# Editing a minibinder against a putative excisionase

The target is a putative excisionase: MPKPVKVDLEAVEQNPDRASIKYGNKAVVQKMYSITKSSLEKWLALMQDTPQFSSGVIHPTHKIVLIELDVFDEFVRWMDKNRYKKRKGG

The starting binder, our first template: GSKELKKLIKELEKSRGNPKEFLNTLRKIVKALKKMAKSLDSPETKEAKRLAILIINVAKNAIILGVTSKDNLEDIKDAIEDFIDILNQ

The predicted pose of the binder on its target:
Amino acid sequence: MPKPVKVDLEAVEQNPDRASIKYGNKAVVQKMYSITKSSLEKWLALMQDTPQFSSGVIHPTHKIVLIELDVFDEFVRWMDKNRYKKRKGG
Amino acid sequence: GSKELKKLIKELEKSRGNPKEFLNTLRKIVKALKKMAKSLDSPETKEAKRLAILIINVAKNAIILGVTSKDNLEDIKDAIEDFIDILNQ
Repeated sequence: MPKPVKVDLEAVEQNPDRASIKYGNKAVVQKMYSITKSSLEKWLALMQDTPQFSSGVIHPTHKIVLIELDVFDEFVRWMDKNRYKKRKGG
Repeated sequence: GSKELKKLIKELEKSRGNPKEFLNTLRKIVKALKKMAKSLDSPETKEAKRLAILIINVAKNAIILGVTSKDNLEDIKDAIEDFIDILNQ
């Protein structure tokens, strides 16, 4: 497969300051949301398993993980409403 | 190109535990990547250009938010190494 993830380059180029906060890596998101690395990795796994939010976890290469911040914020809000449903369903 | 980035990766590693040096090195990395992305303007280099732009975004966010952790150093180093690997394909 030539590309694991599509990236919207026009959005990044058109709004430099907003593009600067449009994507973050794990370390940036940990600081923005004051969460641990362990918690973030669990949340990203759930995001990838949840079709509504899986587009927000981007793998440009097999080693690099980027997070679309708007989708991540929606995911956090969704988790607050649906806390523990994943465990009940499991 | 990639020779300059390899030097900057070493500088980034040496900045470990020094937030000001880490951020200064990230600024140098952003400048170098912007120059390289500008020259990556053909169908064969489109994938490399996209990755360079993503790394610029990550580095600029780290600069703005002051994210100087060891994990971020390793993540950015890995991203630049992957970029160099794609360039050498």

All structures and outcomes here are computed rather than measured, with each effect judged by comparing predicted complexes.

## K6E

How does predicted affinity change with K6E?

Result: Predicted affinity holds steady. Neither lysine nor glutamate at this helix 1 position keeps contact with the target, which probably explains why reversing the charge matters little. The template is unchanged.

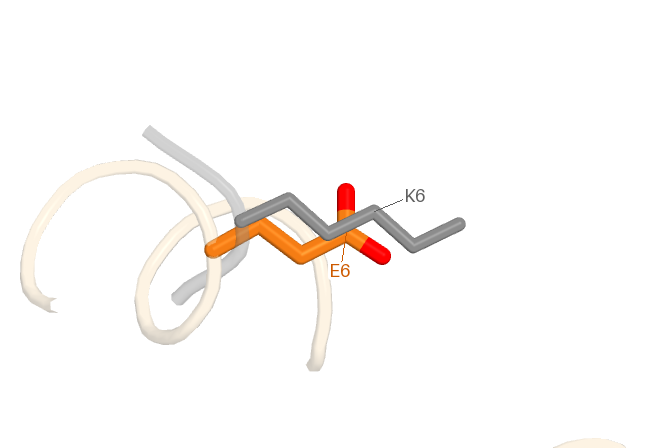
K6E, with the old side chain gray and the new one orange; target residues, blue in these close-ups, are too distant to appear. Dashes in these pictures mark polar contacts in a single prediction; the text goes by what most predictions agree on, which may be fewer bonds.

## K3R and N61H

Do K3R and N61H improve predicted binding?

Result: Yes, and this mutant becomes the template. Position 3, in helix 1, stays off the interface. In helix 3, N61 hydrogen-bonds to the backbone of target S20 and Y23 and touches V28, whereas H61 rests against target S20 and I21.

The binder shifts, gaining a salt bridge from its R50 to target E13 while losing contacts with target V12, P60 and M32. Histidine is the likelier contributor, but this mutant cannot separate the edits.

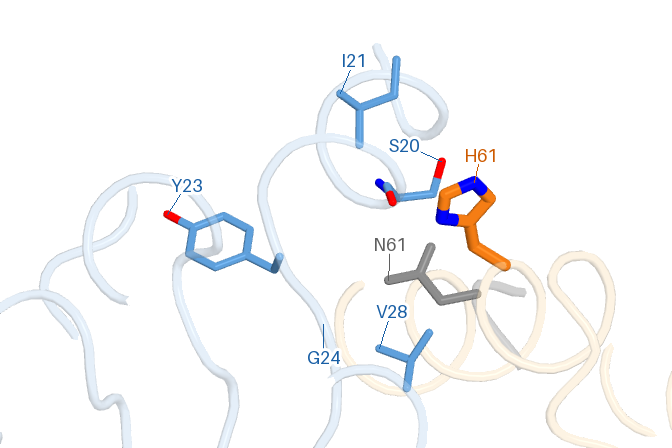
N61H beside target S20, I21, Y23, G24 and V28.

## N72F

Could you help me understand how N72F affects recognition of the target?

Result: Predicted recognition improves. In helix 4, N72 only grazes target A27, while F72 lies against N25, A27 and V28. The ring plausibly covers this largely nonpolar patch better than a small amide can. The binder also moves, pairing its K38 with target D17. N72F joins the template.

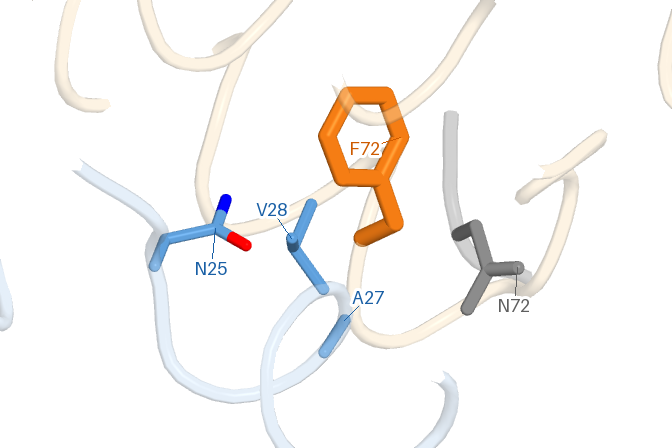
N72F with target N25, A27 and V28.

## A79G

What happens to predicted affinity with A79G?

Result: Predicted affinity falls, so alanine stays. A79, in helix 4, sits against target I64, which glycine hardly reaches, and contacts with target V12 and A27 are lost elsewhere. Removing the methyl group probably costs both packing and helix stability.

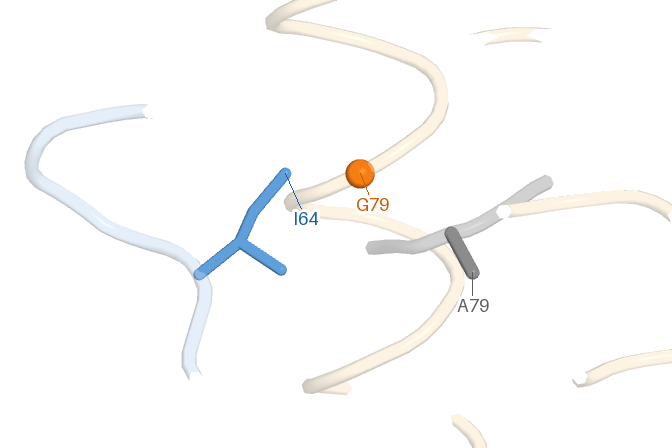
A79G next to target I64.

## D82Y

Is D82Y predicted to improve binding?

Result: No, it makes predicted binding worse. In helix 4, D82 touches target T61 and I64, hydrogen-bonds to T61 and forms a salt bridge with K63. Tyrosine keeps the packing and adds target P60, but loses both polar interactions, apparently a poor trade. The template keeps D82.

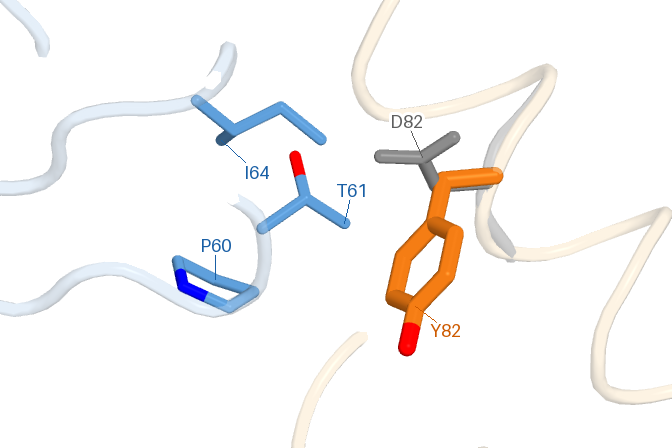
D82Y near target P60, T61 and I64, with the old binder overlaid on the new pose.

## A37Y

How might A37Y affect recognition?

Result: Modelled recognition suffers. A37, in helix 2, touches target P16; tyrosine meets target E13 instead, and helix 3 loses contacts with target V12 and Q14. The larger ring may disturb the fit, and the edit is dropped.

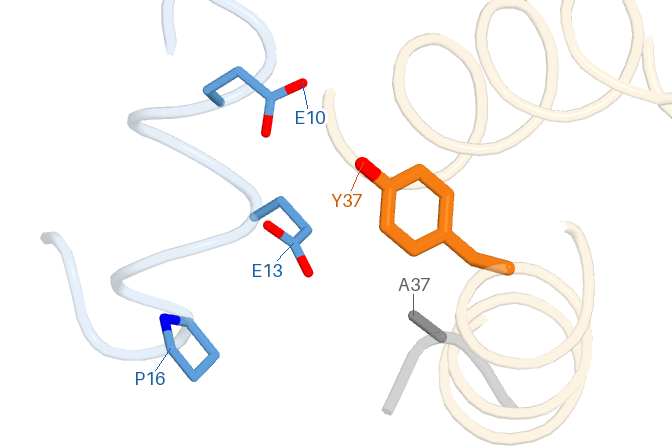
A37Y with target E10, E13 and P16.

## K60F

What change in predicted affinity follows K60F?

Result: Predicted affinity drops. K60, in helix 3, hydrogen-bonds to the backbone of target A19 and leans on I21. A phenyl ring cannot make that bond and merely brushes target V12. The binder shifts and loses its salt bridge to target D17, suggesting that lysine helps position it. K60 stays.

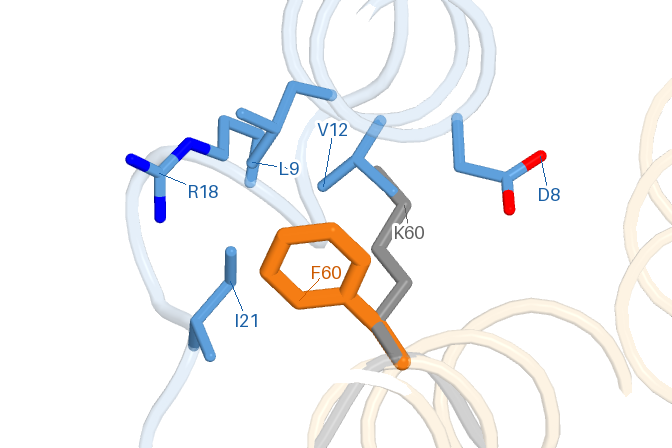
K60F near target D8, L9, V12, R18 and I21, with the old binder overlaid on the new pose.

## L54Q

Does L54Q strengthen predicted binding?

Result: Yes, by a large margin. L54, in helix 3, contacts target V12, Y23, P60 and L66; glutamine retains only Y23 and L66. Contacts with target L9, P16 and D17 also disappear elsewhere. These losses do not explain the gain, though a polar side chain may favor a different seating of the helix. L54Q enters the template.

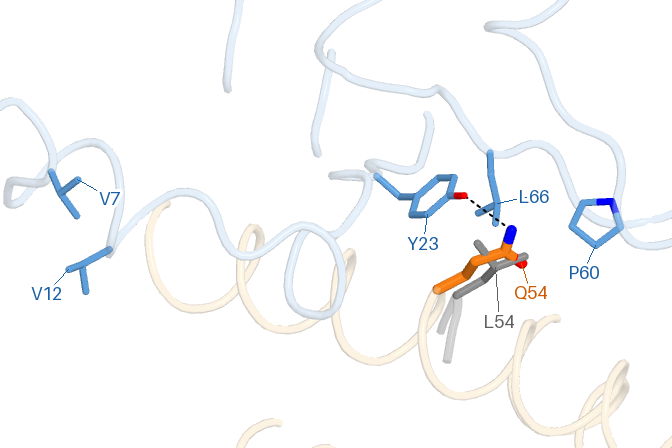
L54Q among target V7, V12, Y23, P60 and L66.

## H61N

Can you explain the effect of H61N on recognition?

Result: Predicted recognition suffers, so histidine remains. In the current template, H61 hydrogen-bonds to the backbone of target Y23 and presses against K22 and L69. Asparagine keeps only the bond. This single edit suggests that the ring's packing is what histidine adds.

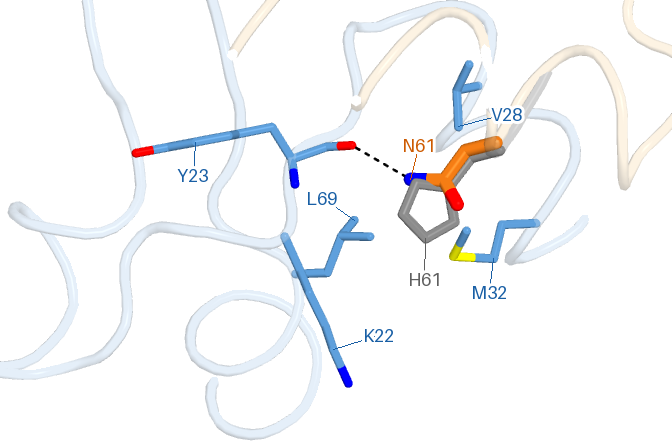
H61N with target K22, Y23, V28, M32 and L69.

## E47G

How does predicted affinity respond to E47G?

Result: Predicted affinity falls, and E47 is kept. Neither residue holds a target contact, so the interface offers no explanation. Glycine's flexibility may destabilize helix 3, where it sits.

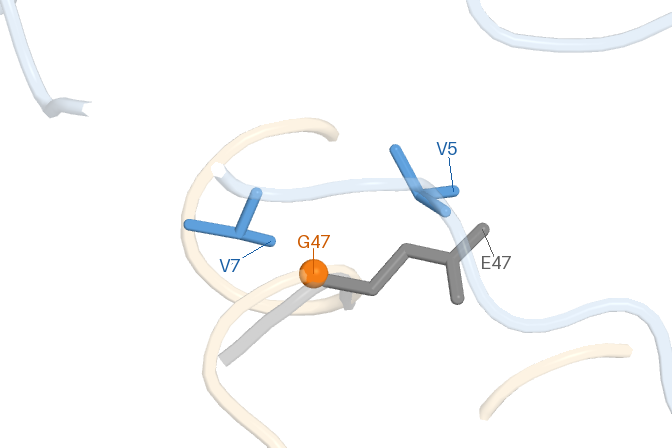
E47G near target V5 and V7, with the old binder overlaid on the new pose.

## G1S

Does G1S improve modelled binding?

Result: No, it is roughly neutral. The binder's first residue makes no lasting target contact in either form. Binder N57 gains a hydrogen bond to the backbone of target I21 without evident benefit, and the template stands.

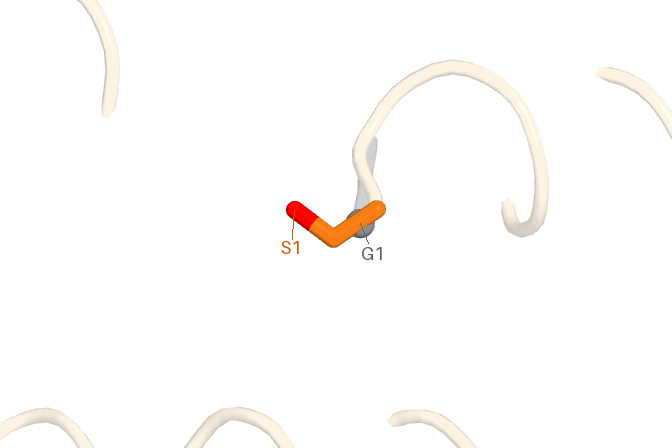
G1S, with the old binder overlaid on the new pose and no target residue nearby.

## N57L

What should we expect N57L to do to recognition?

Result: Predicted recognition suffers badly. N57, in helix 3, nestles against target K22 and Y23 and hydrogen-bonds to the Y23 backbone. The mutant cannot be placed reliably on the target, plausibly because leucine, though similar in size, has no amide to satisfy that backbone. N57 is retained.

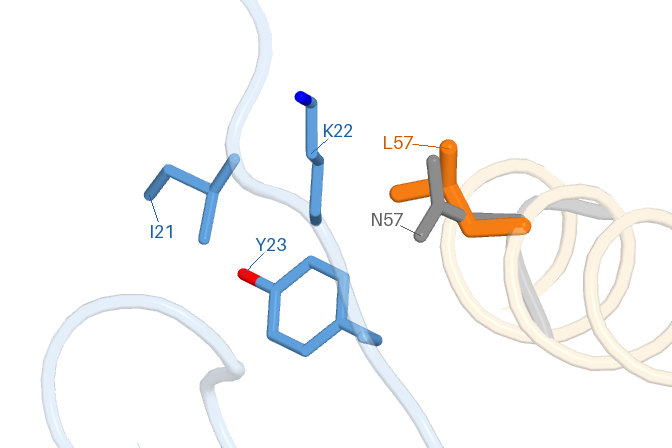
N57L overlaid on the template's pose, beside target I21, K22 and Y23.

## K14A and I64M

How do K14A and I64M together change predicted affinity?

Result: Predicted affinity falls sharply, and neither edit is kept. Positions 14 (helix 1) and 64 (helix 3) lack consistent target contacts before and after. Elsewhere, helix 2 gains contacts with target P16, while binder H61 loses target K22. An indirect effect seems likely, but it cannot be assigned to either edit.

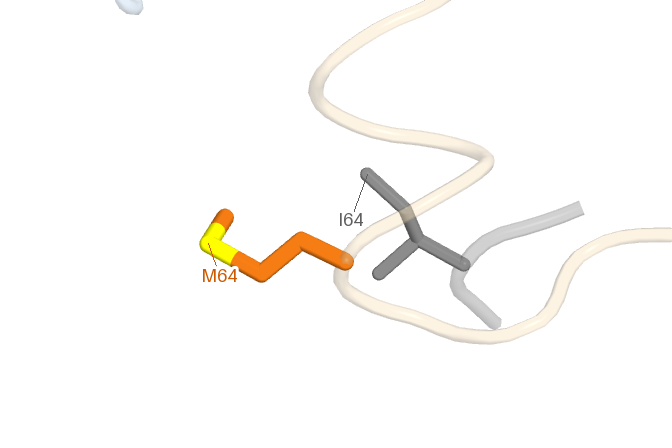
I64M, with no target residue close enough to draw.

## A62F

Is A62F expected to improve binding?

Result: No, predicted binding is far worse. A62, in helix 3, lightly touches target V28, and phenylalanine leaves the binder without a dependable placement. There is probably no room for a ring here. Alanine stays.

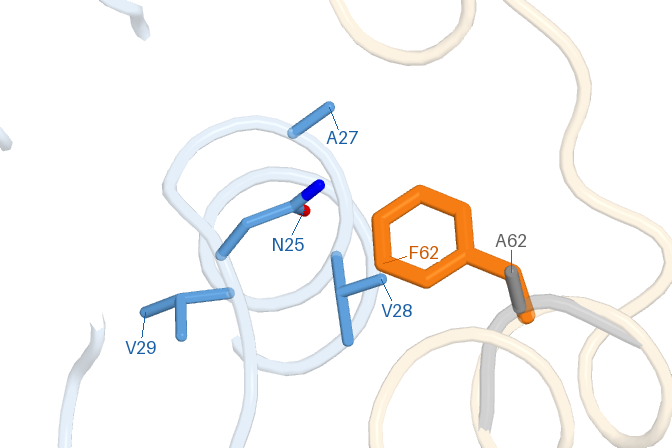
A62F overlaid on the template's pose, with target N25, A27, V28 and V29.

## K14A and I80L

Could you talk me through recognition with K14A and I80L?

Result: Computed recognition worsens, so the template is unchanged. Neither position 14 nor position 80, in helix 4, engages the target steadily in either form, leaving the decline unexplained. K14A appears in both this pair and the earlier one, but neither isolates it.

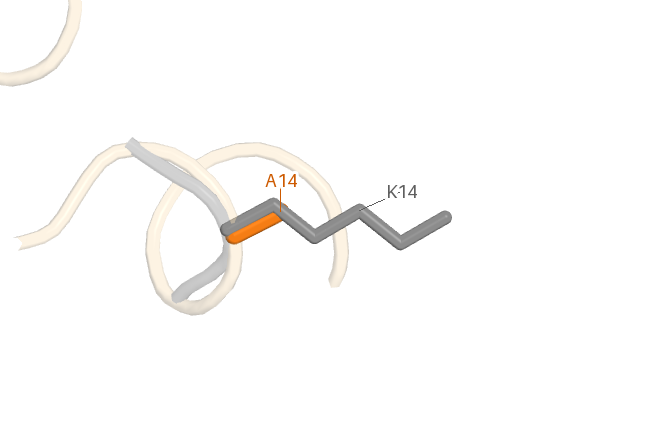
K14A, with no target residue in drawing range.

## D82K

What does D82K do to predicted affinity?

Result: Predicted affinity falls steeply. Lysine still touches target T61 and I64, but forfeits the T61 hydrogen bond and K63 salt bridge. Tyrosine loses the same interactions; lysine may also repel target K63. Aspartate remains in the template.

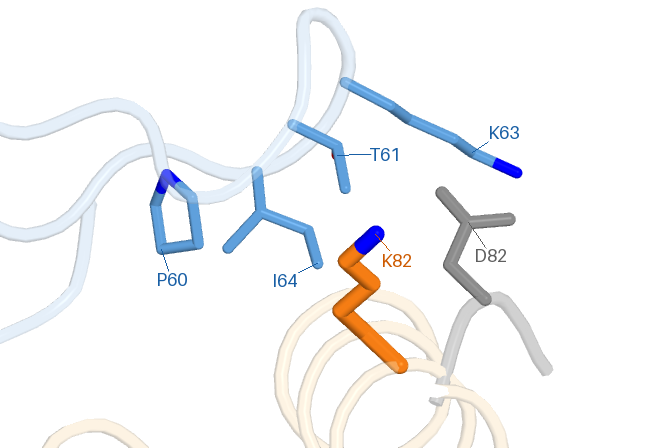
D82K with target P60, T61, K63 and I64.

## A62I

Does A62I help predicted binding?

Result: No, it makes predicted binding much worse, and A62 is kept. Alanine's glancing contact with target V28 gives way to a complex too uncertain to interpret. Together with A62F, this suggests that even a lightly contacting residue can occupy a tight space.

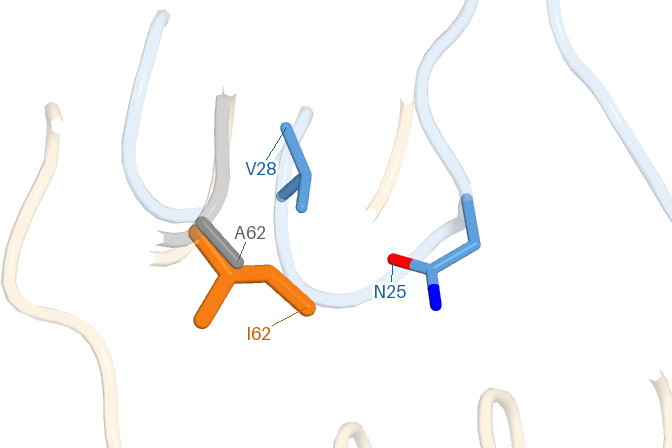
A62I overlaid on the template's pose, near target N25 and V28.

## Q54I

How well does the binder recognize the target after Q54I?

Result: Predicted recognition suffers greatly, so Q54 stays. Isoleucine keeps target L66 but exchanges Y23 for P60. The binder shifts, separating its L51, N57 and V58 from target P60, K22 and Y23, respectively. Leucine and isoleucine at 54 both reach target P60 and both trail glutamine, hinting that these hydrophobic side chains encourage a less favorable seating.

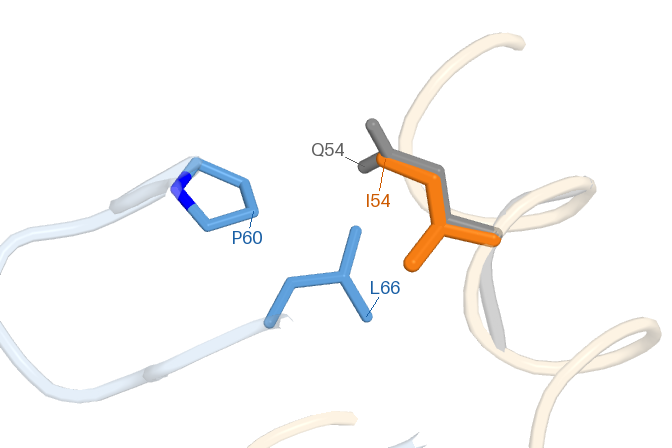
Q54I near target P60 and L66, with the old binder overlaid on the new pose.

## V58R

How is predicted affinity affected by V58R?

Result: Predicted affinity drops sharply, and valine is retained. V58, in helix 3, fits against target Y23, G24 and N25. With arginine, no trustworthy arrangement emerges, probably because a long, charged side chain cannot fit so close to this loop.

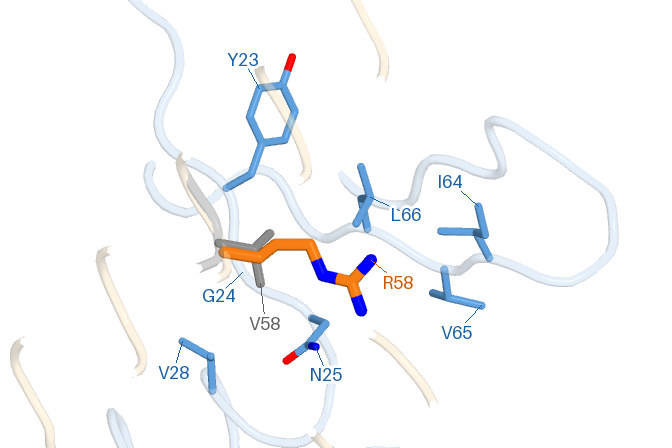
V58R overlaid on the template's pose, among target Y23, G24, N25, V28, I64, V65 and L66.

## What this target wants from a binder

The best design carries K3R, L54Q, N61H and N72F, and is predicted to bind far better than the start, with a confidently modelled interface: GSRELKKLIKELEKSRGNPKEFLNTLRKIVKALKKMAKSLDSPETKEAKRLAIQIINVAKHAIILGVTSKDFLEDIKDAIEDFIDILNQ

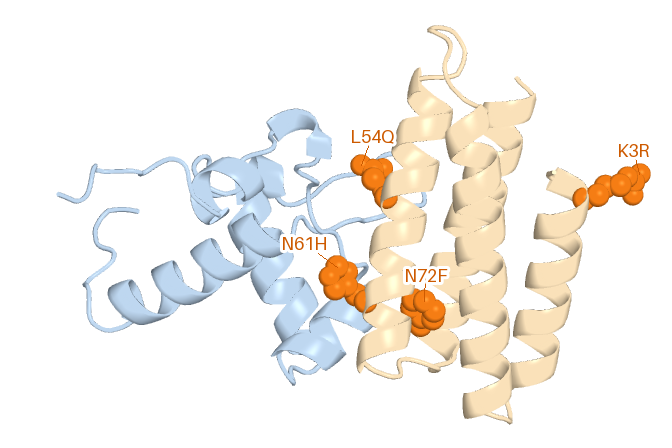
The final complex, with the target pale blue, the binder pale orange and the changed side chains as orange spheres.

The predictions favor binder helix 3 lying along the target loop from K22 to N25. Binder N57 and H61 combine packing with hydrogen bonds to the target Y23 backbone, while compact V58 fits beside them. Position 54 does best with glutamine and position 62 with small alanine. Around these, binder L51 meets target P60, binder L65 meets target K31 and M32, and binder V67 meets target A27 and K31, though these positions are untested.

On helix 4, the predictions favor an aromatic ring at 72 against target N25, A27 and V28, alanine at 79 against target I64, and aspartate at 82 for target T61 and K63. Binder D71, also untested, forms a salt bridge with target K37.

The predictions argue against bulk at binder positions 37, 58 and 62, hydrophobic replacements at 54, 57 and 60, glycine at helical positions 47 and 79, and loss of the negative charge at 82.